Student: The target is the bacterial ribosomal protein S18 acetylase RimI: MEIRLLRPDDANMYWDLRLEALSNNPEAFATSYEEAMSKEDPVREVSKRLADPDSFTFGAIWDDEIVGMMTLVTQETNKLKHAAHLIGVYVSPVVRNKGVGSQLLEKTIEKAKEEGYIEKINLSVVTSNESAIRLYEKAGFYTWGVEEKALKMHGDYYDEKHMTLDISDE

The starting nanobody is: QVQLQESGGGLVQAGGSLRLSCAGSGRLSNFFILAWFRQAPGKEREFVSSILVRNDTTVYRDSVKGRFTIARDNAANAVYLQMNSLKPEDTAVYYCAAMSKGSSEFYWGQGTQVTVSS

Predicted complex (target, then binder):
Amino acid sequence: MEIRLLRPDDANMYWDLRLEALSNNPEAFATSYEEAMSKEDPVREVSKRLADPDSFTFGAIWDDEIVGMMTLVTQETNKLKHAAHLIGVYVSPVVRNKGVGSQLLEKTIEKAKEEGYIEKINLSVVTSNESAIRLYEKAGFYTWGVEEKALKMHGDYYDEKHMTLDISDE
Amino acid sequence: QVQLQESGGGLVQAGGSLRLSCAGSGRLSNFFILAWFRQAPGKEREFVSSILVRNDTTVYRDSVKGRFTIARDNAANAVYLQMNSLKPEDTAVYYCAAMSKGSSEFYWGQGTQVTVSS
């Protein structure tokens, strides 16, 4: 299994995993499955995003498939450039409990440190996702807030924890 | 190339039920996603429901959730859409669709007409 930065040529494999993620864990993403299925050229959009210098998507590659993903997004605004956001986190059930999430997170944090100007990484996670929260806490993320009713889906509300990892000392 | 063939469409009164079937010329269990879409006159084709073949996770558009059920039967090599509590706004041509892993494109069936009279 290989953990690497995804390239535009990985867009088809990424889209497969994205659709799986939206099917299995819809509450983990702001974009709905219905929205994804309505896109006219989703692979072209993914390819452009994978080429974007302000976005770094790591994939876990197993048997010529992407089985895990994690995206670090940087910001353009000078007042905000010191903070990056971790989004699009998903690990397929077929490789769960094999440390894939930890390996993706380690590579993503490494990338954030290499950029030099990033001082912290922010994320949001639904409060019911205890395993993801544990993963983040183990890596040194701390919770600074809980946003009530952060997501609304099918008439139900989901709260989110807002967590931060400080990487400026490294 | 896999060919998909829908059946079970027709005319039904509001509140009625229909069950759509989709058969494939090849093994449907070899696909990544099996889905139903629909297209009403003058509108774009829209997502209705899908099933992830590996674990049978299902997704529904909001307007049909609780009324429609997607299921598949490996022994029959088929995917079904059970449509209950039908409304006139469900009137459309319904398409069976299948997506292979590594492809963003669906194989499409020919469609079956569903007409719901008030």

Tutor: All structures and binding effects here come from models, and none is an experimental result.

Student: Numbering sequentially along each chain, what does N55D/T57V in the binder's CDR2 do?

Tutor: It is predicted to be neutral, so the starting design stays the parent. V57 keeps threonine's contact with target S23 but has no hydroxyl to hydrogen-bond with target N24. Position 55 only grazes N24 either way.

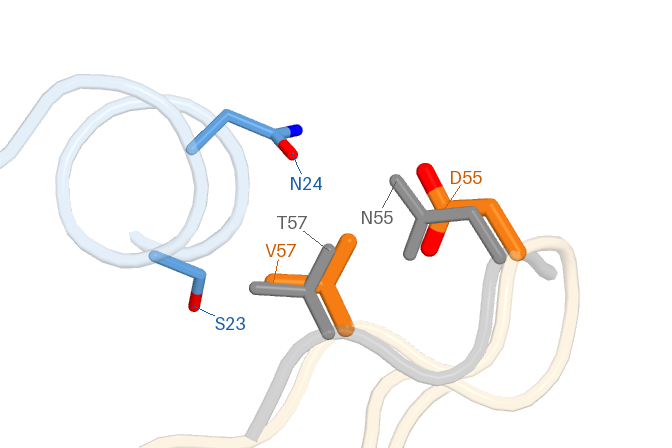
N55D and T57V near target S23 and N24, with old side chains gray, new ones orange and target residues blue. The close-ups each come from a single predicted structure, whose polar contacts are dashed; the text counts only contacts that most of the models share.

Student: What about S103T/S104A in CDR3?

Tutor: Computed binding goes up, and this variant becomes the parent. T103 still brushes target N12 but leaves D16. A104 trades serine's closer contact with target V43 for light touches on N12, W15 and V43. A methyl may suit that partly nonpolar patch, though these faint contacts explain little.

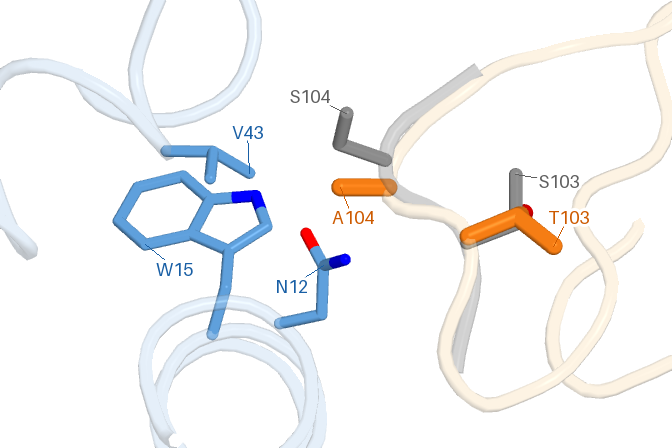
S103T and S104A with target N12, W15 and V43.

Student: And T57L/G102A?

Tutor: It is predicted to weaken binding greatly. L57 lies against target E20, S23 and N24 but loses the hydrogen bond to N24. In CDR3, A102 gives up glycine's backbone hydrogen bonds to target N12 and D16. The binder settles differently, perhaps to accommodate the added bulk.

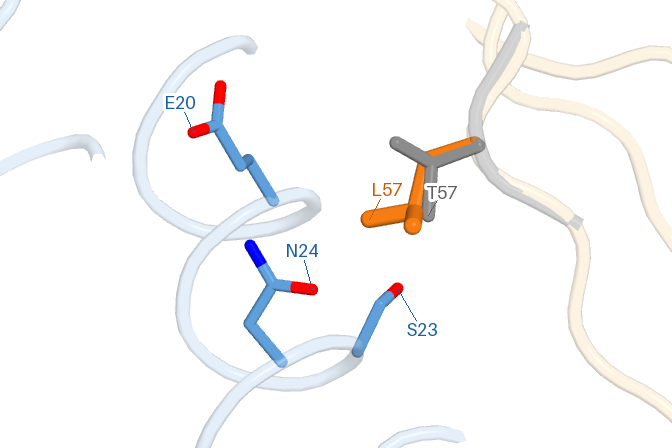
T57L with target E20, S23 and N24, the old binder overlaid on the new pose.

Student: How does F32I/S50N/A104V fare?

Tutor: Computed binding drops sharply, and the binder can't be placed reliably. In the parent, F32 of CDR1 rests against target D16, S50 of CDR2 hydrogen-bonds to target Y33, and A104 sits by target V43. Any of these could be disturbed.

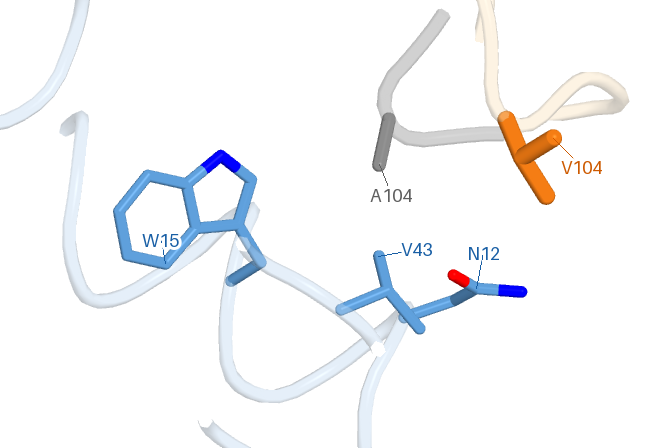
A104V overlaid on the parent's pose, with target N12, W15 and V43.

Student: What happens with V59I/S100F/T103D?

Tutor: This variant is predicted to bind far more weakly. In CDR2, I59 meets target S23 and Y33 just as valine does. F100 and D103 lose their predecessors' slight contacts with target D16 and N12. Such small losses don't account for the drop.

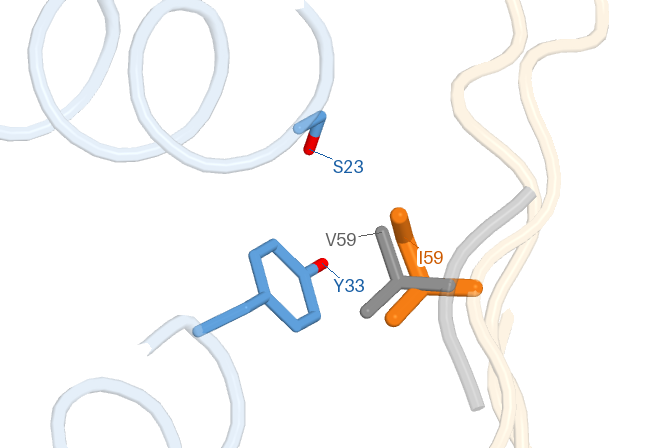
V59I beside target S23 and Y33.

Student: Next, F32S/L52I?

Tutor: It is predicted to be strongly deleterious, with no dependable binding arrangement. Serine removes the ring lying against target D16, while isoleucine moves the branch point of the CDR2 side chain touching target E20. Their effects can't be separated.

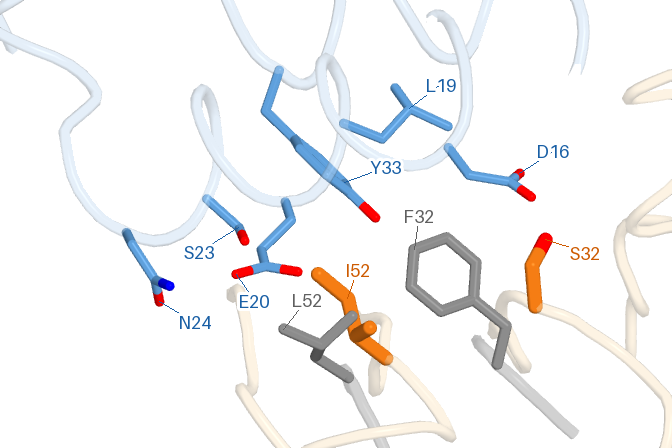
F32S and L52I with target D16, L19, E20, S23, N24 and Y33.

Student: What does I33L/G102V/F106P do?

Tutor: Computed binding is about the same, so the parent stays. L33 in CDR1 keeps isoleucine's contact with target L19 and adds M37, which P106 in CDR3 no longer reaches. V102 loses glycine's backbone hydrogen bonds. The binder repositions, bringing its F32 against target W15 and its R54 into a salt bridge with target D16, which may offset the losses.

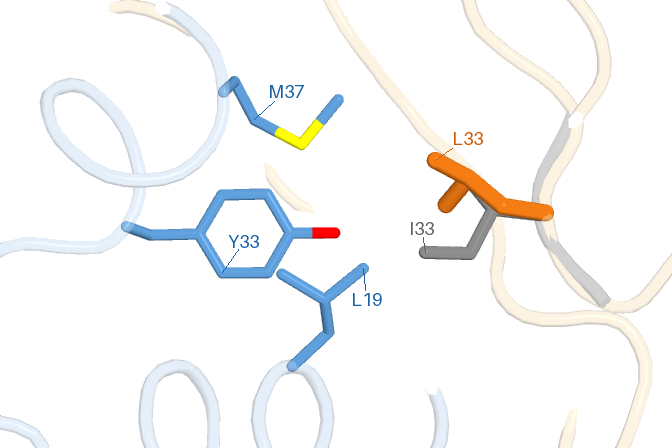
I33L with target L19, Y33 and M37, the old binder overlaid on the new pose.

Student: And F32H/L52K?

Tutor: The pair is predicted to diminish binding greatly, and the binder's placement becomes uncertain. Histidine and lysine might seem good partners for the acidic target D16 and E20, but the parent's nonpolar contacts there may matter more.

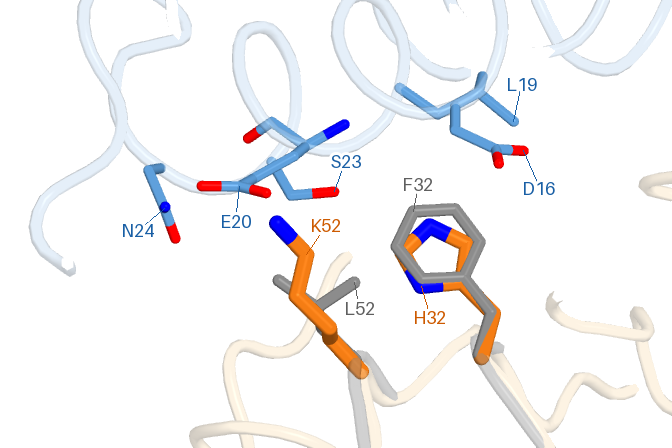
F32H and L52K overlaid on the parent's pose, with target D16, L19, E20, S23 and N24.

Student: How about G102R/F106L?

Tutor: Computed binding goes down steeply. R102 loses the backbone hydrogen bonds to target N12 and D16 and only skims V43. L106 keeps little of phenylalanine's contact with target M37. The binder also moves, and its T57 leaves target S23.

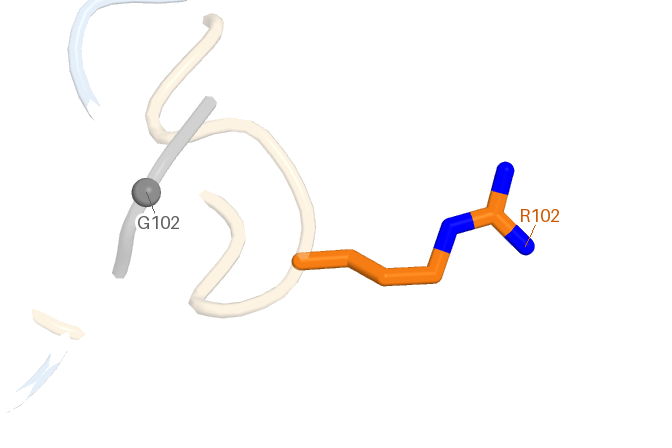
G102R, with the old binder overlaid on the new pose.

Student: What comes of F32Y/T103R/F106W?

Tutor: It is predicted to weaken binding. Y32 adds hydrogen bonds to target N12 and contacts with W15 and L19. W106 hydrogen-bonds to the backbone of target M37, and R103 moves from target N12 to brush D41, P42 and V43. But the binder shifts, and its framework F47 loses target Y33 and E34, possibly outweighing those gains.

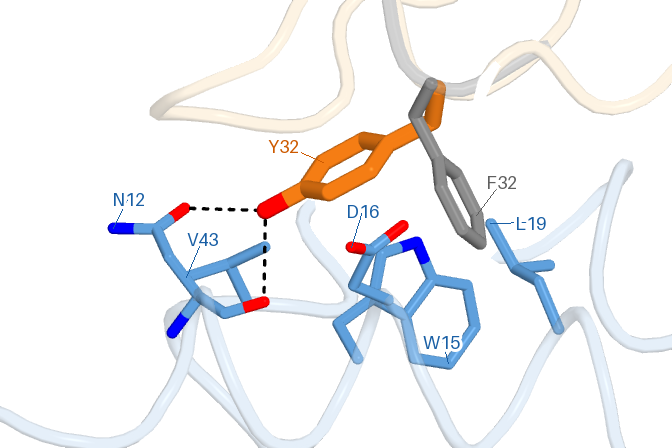
F32Y with target N12, W15, D16, L19 and V43, the old binder overlaid on the new pose.

Student: What about M99K/S100A in CDR3?

Tutor: This is predicted to strengthen binding, and both changes carry forward. K99 keeps methionine's contact with target L19 and adds a salt bridge to D16. Lysine's hydrocarbon stem and charged tip suit those neighbors, so it is the likelier contributor. A100, like serine, just grazes target D16.

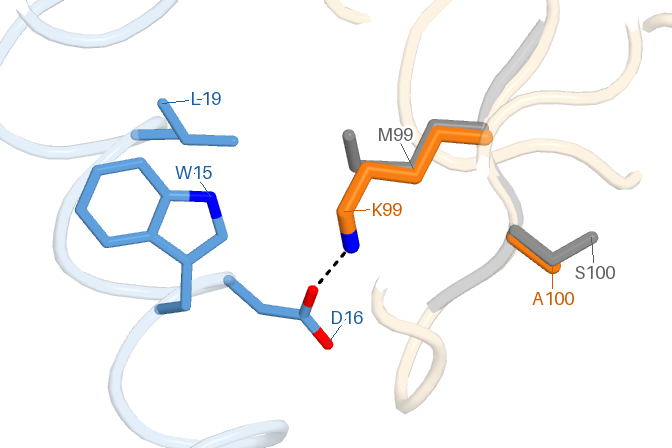
M99K and S100A with target W15, D16 and L19.

Student: And R54S/E105D?

Tutor: Computed binding hardly moves, and the parent is kept. S54 in CDR2 gives up arginine's salt bridge to target E20 and its contact with V94. Position 105 in CDR3 has no lasting target contact either way. The bridge seems dispensable, though a regained hydrogen bond from binder N55 to target N24 may compensate.

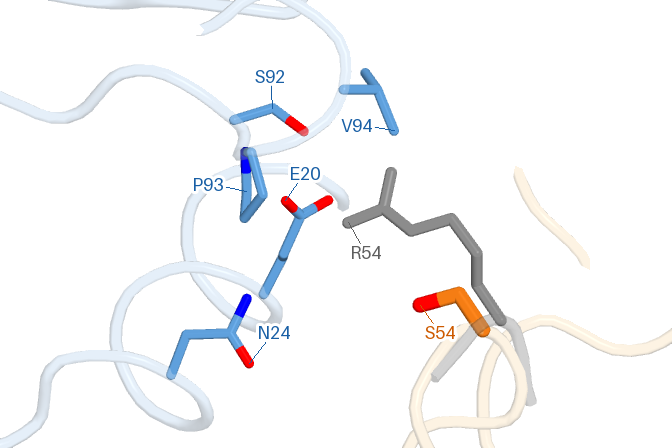
R54S with target E20, N24, S92, P93 and V94.

Student: What does S50L/F106I do?

Tutor: It is predicted to be highly deleterious. L50 can't make serine's hydrogen bond to target Y33, and I106 loses target M37. The framework suffers too: binder F47 leaves target M37, and binder R61 loses its salt bridge to target E34.

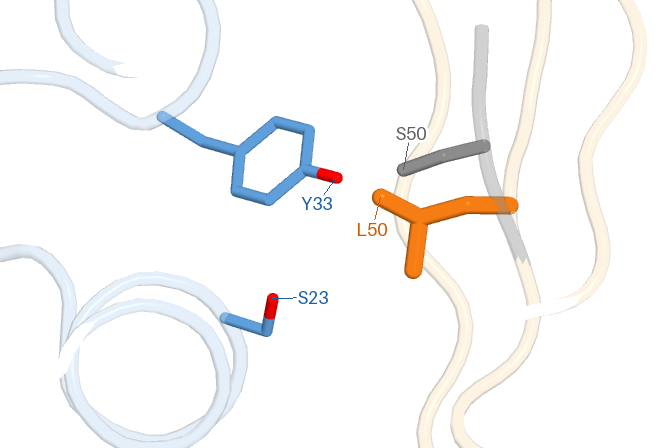
S50L beside target S23 and Y33.

Student: How does F31M/F32Q/K101R fare?

Tutor: It is predicted to boost binding and becomes the parent. Q32 stays against target D16 and adds a hydrogen bond to its backbone. In CDR3, R101 keeps lysine's salt bridge to target E65 and also reaches D16. Position 31 in CDR1 stays clear of the target. The added D16 contacts plausibly help, even as binder R54 loses its bridge to target E20.

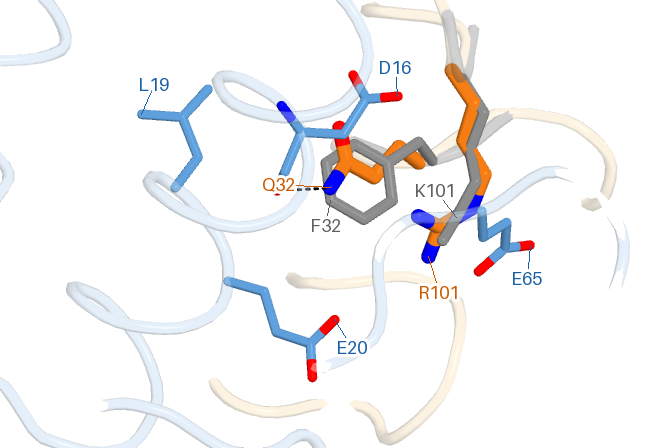
F32Q and K101R with target D16, L19, E20 and E65.

Student: And K99M/A104S?

Tutor: Computed binding falls a long way, and no trustworthy arrangement emerges. Methionine can't form lysine's salt bridge to target D16, and serine puts a hydroxyl near target W15 and V43. Both residues are in the starting design, so their effect apparently depends on the other changes.

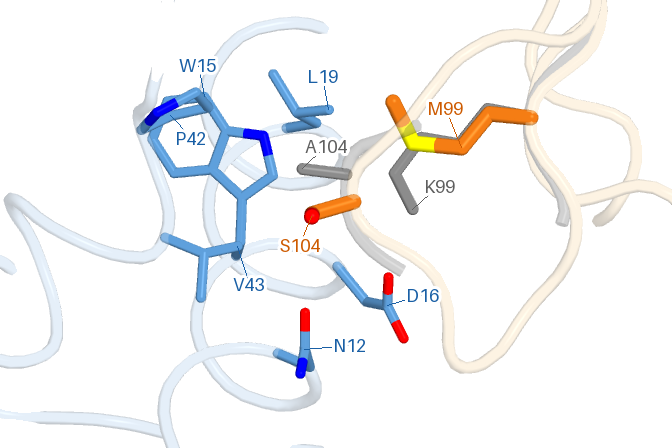
K99M and A104S overlaid on the parent's pose, with target N12, W15, D16, L19, P42 and V43.

Student: What about L52V/R101P?

Tutor: The variant is predicted to bind much more weakly. The shorter V52 loses target E20 and only brushes S23. P101 forfeits the salt bridge to target E65 and most of the contact with D16. Both losses could contribute.

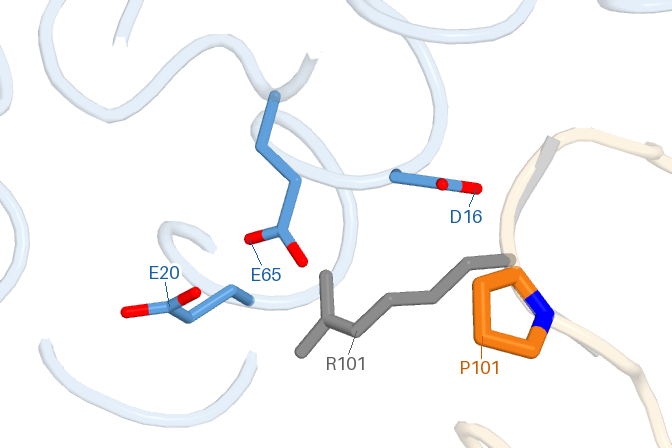
R101P with target D16, E20 and E65.

Student: And R54K/G102D/A104V?

Tutor: It is predicted to diminish binding severely. K54 swaps arginine's salt bridge with target E65 for one with E20 and touches V94. V104 concentrates alanine's scattered contacts onto target V43. D102 keeps the backbone hydrogen bond to target D16 but puts a negative charge beside it, so repulsion is a plausible cause.

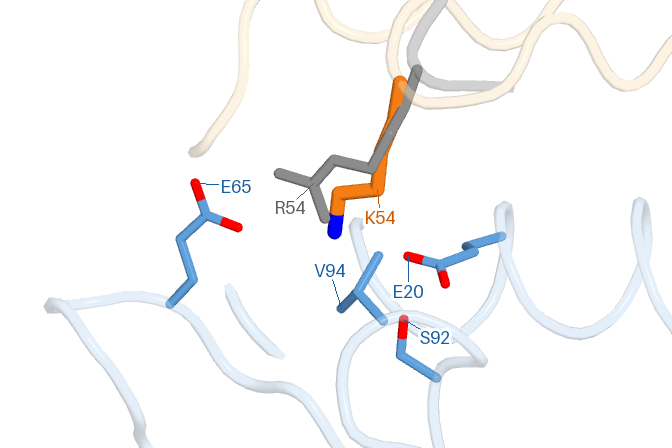
R54K with target E20, E65, S92 and V94.

Student: Which design comes out best overall?

Tutor: The one carrying S103T/S104A, M99K/S100A and F31M/F32Q/K101R. It has a confidently modelled interface and is predicted to bind far more tightly than the start.

Its sequence is: QVQLQESGGGLVQAGGSLRLSCAGSGRLSNMQILAWFRQAPGKEREFVSSILVRNDTTVYRDSVKGRFTIARDNAANAVYLQMNSLKPEDTAVYYCAAKARGTAEFYWGQGTQVTVSS

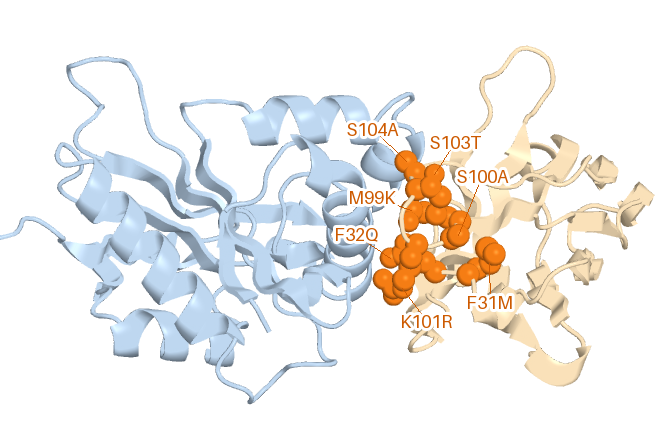
The final complex, with the target pale blue, the binder pale orange and side chains that differ from the start as orange spheres.

Student: So what does this target want from a binder?

Tutor: The predictions favor positive and hydrogen-bonding groups around target D16 and E65. Binder K99 and R101 supply salt bridges, while Q32 and the G102 backbone hydrogen-bond to D16. Small A104 sits nearby, next to target V43.

They also favor nonpolar cover for target L19, from binder I33 and the stem of K99, and aromatic rings against target M37, from binder F37, F47 and F106. Target Y33 takes binder F47, V59 and the small hydroxyl side chain of S50. Binder L52 lies along target E20 and S23, and binder R61 pairs with target E34. The binder's polar contacts from R54 and T57 look more negotiable.

Avoid an acid beside target D16, and be wary of replacing binder S50 or L52, since every such variant is predicted to bind far more weakly. Changing binder G102 or F106 is risky too, tolerated only alongside I33L in a repositioned complex. Because the changes come in groups, each preference for a single position remains an inference.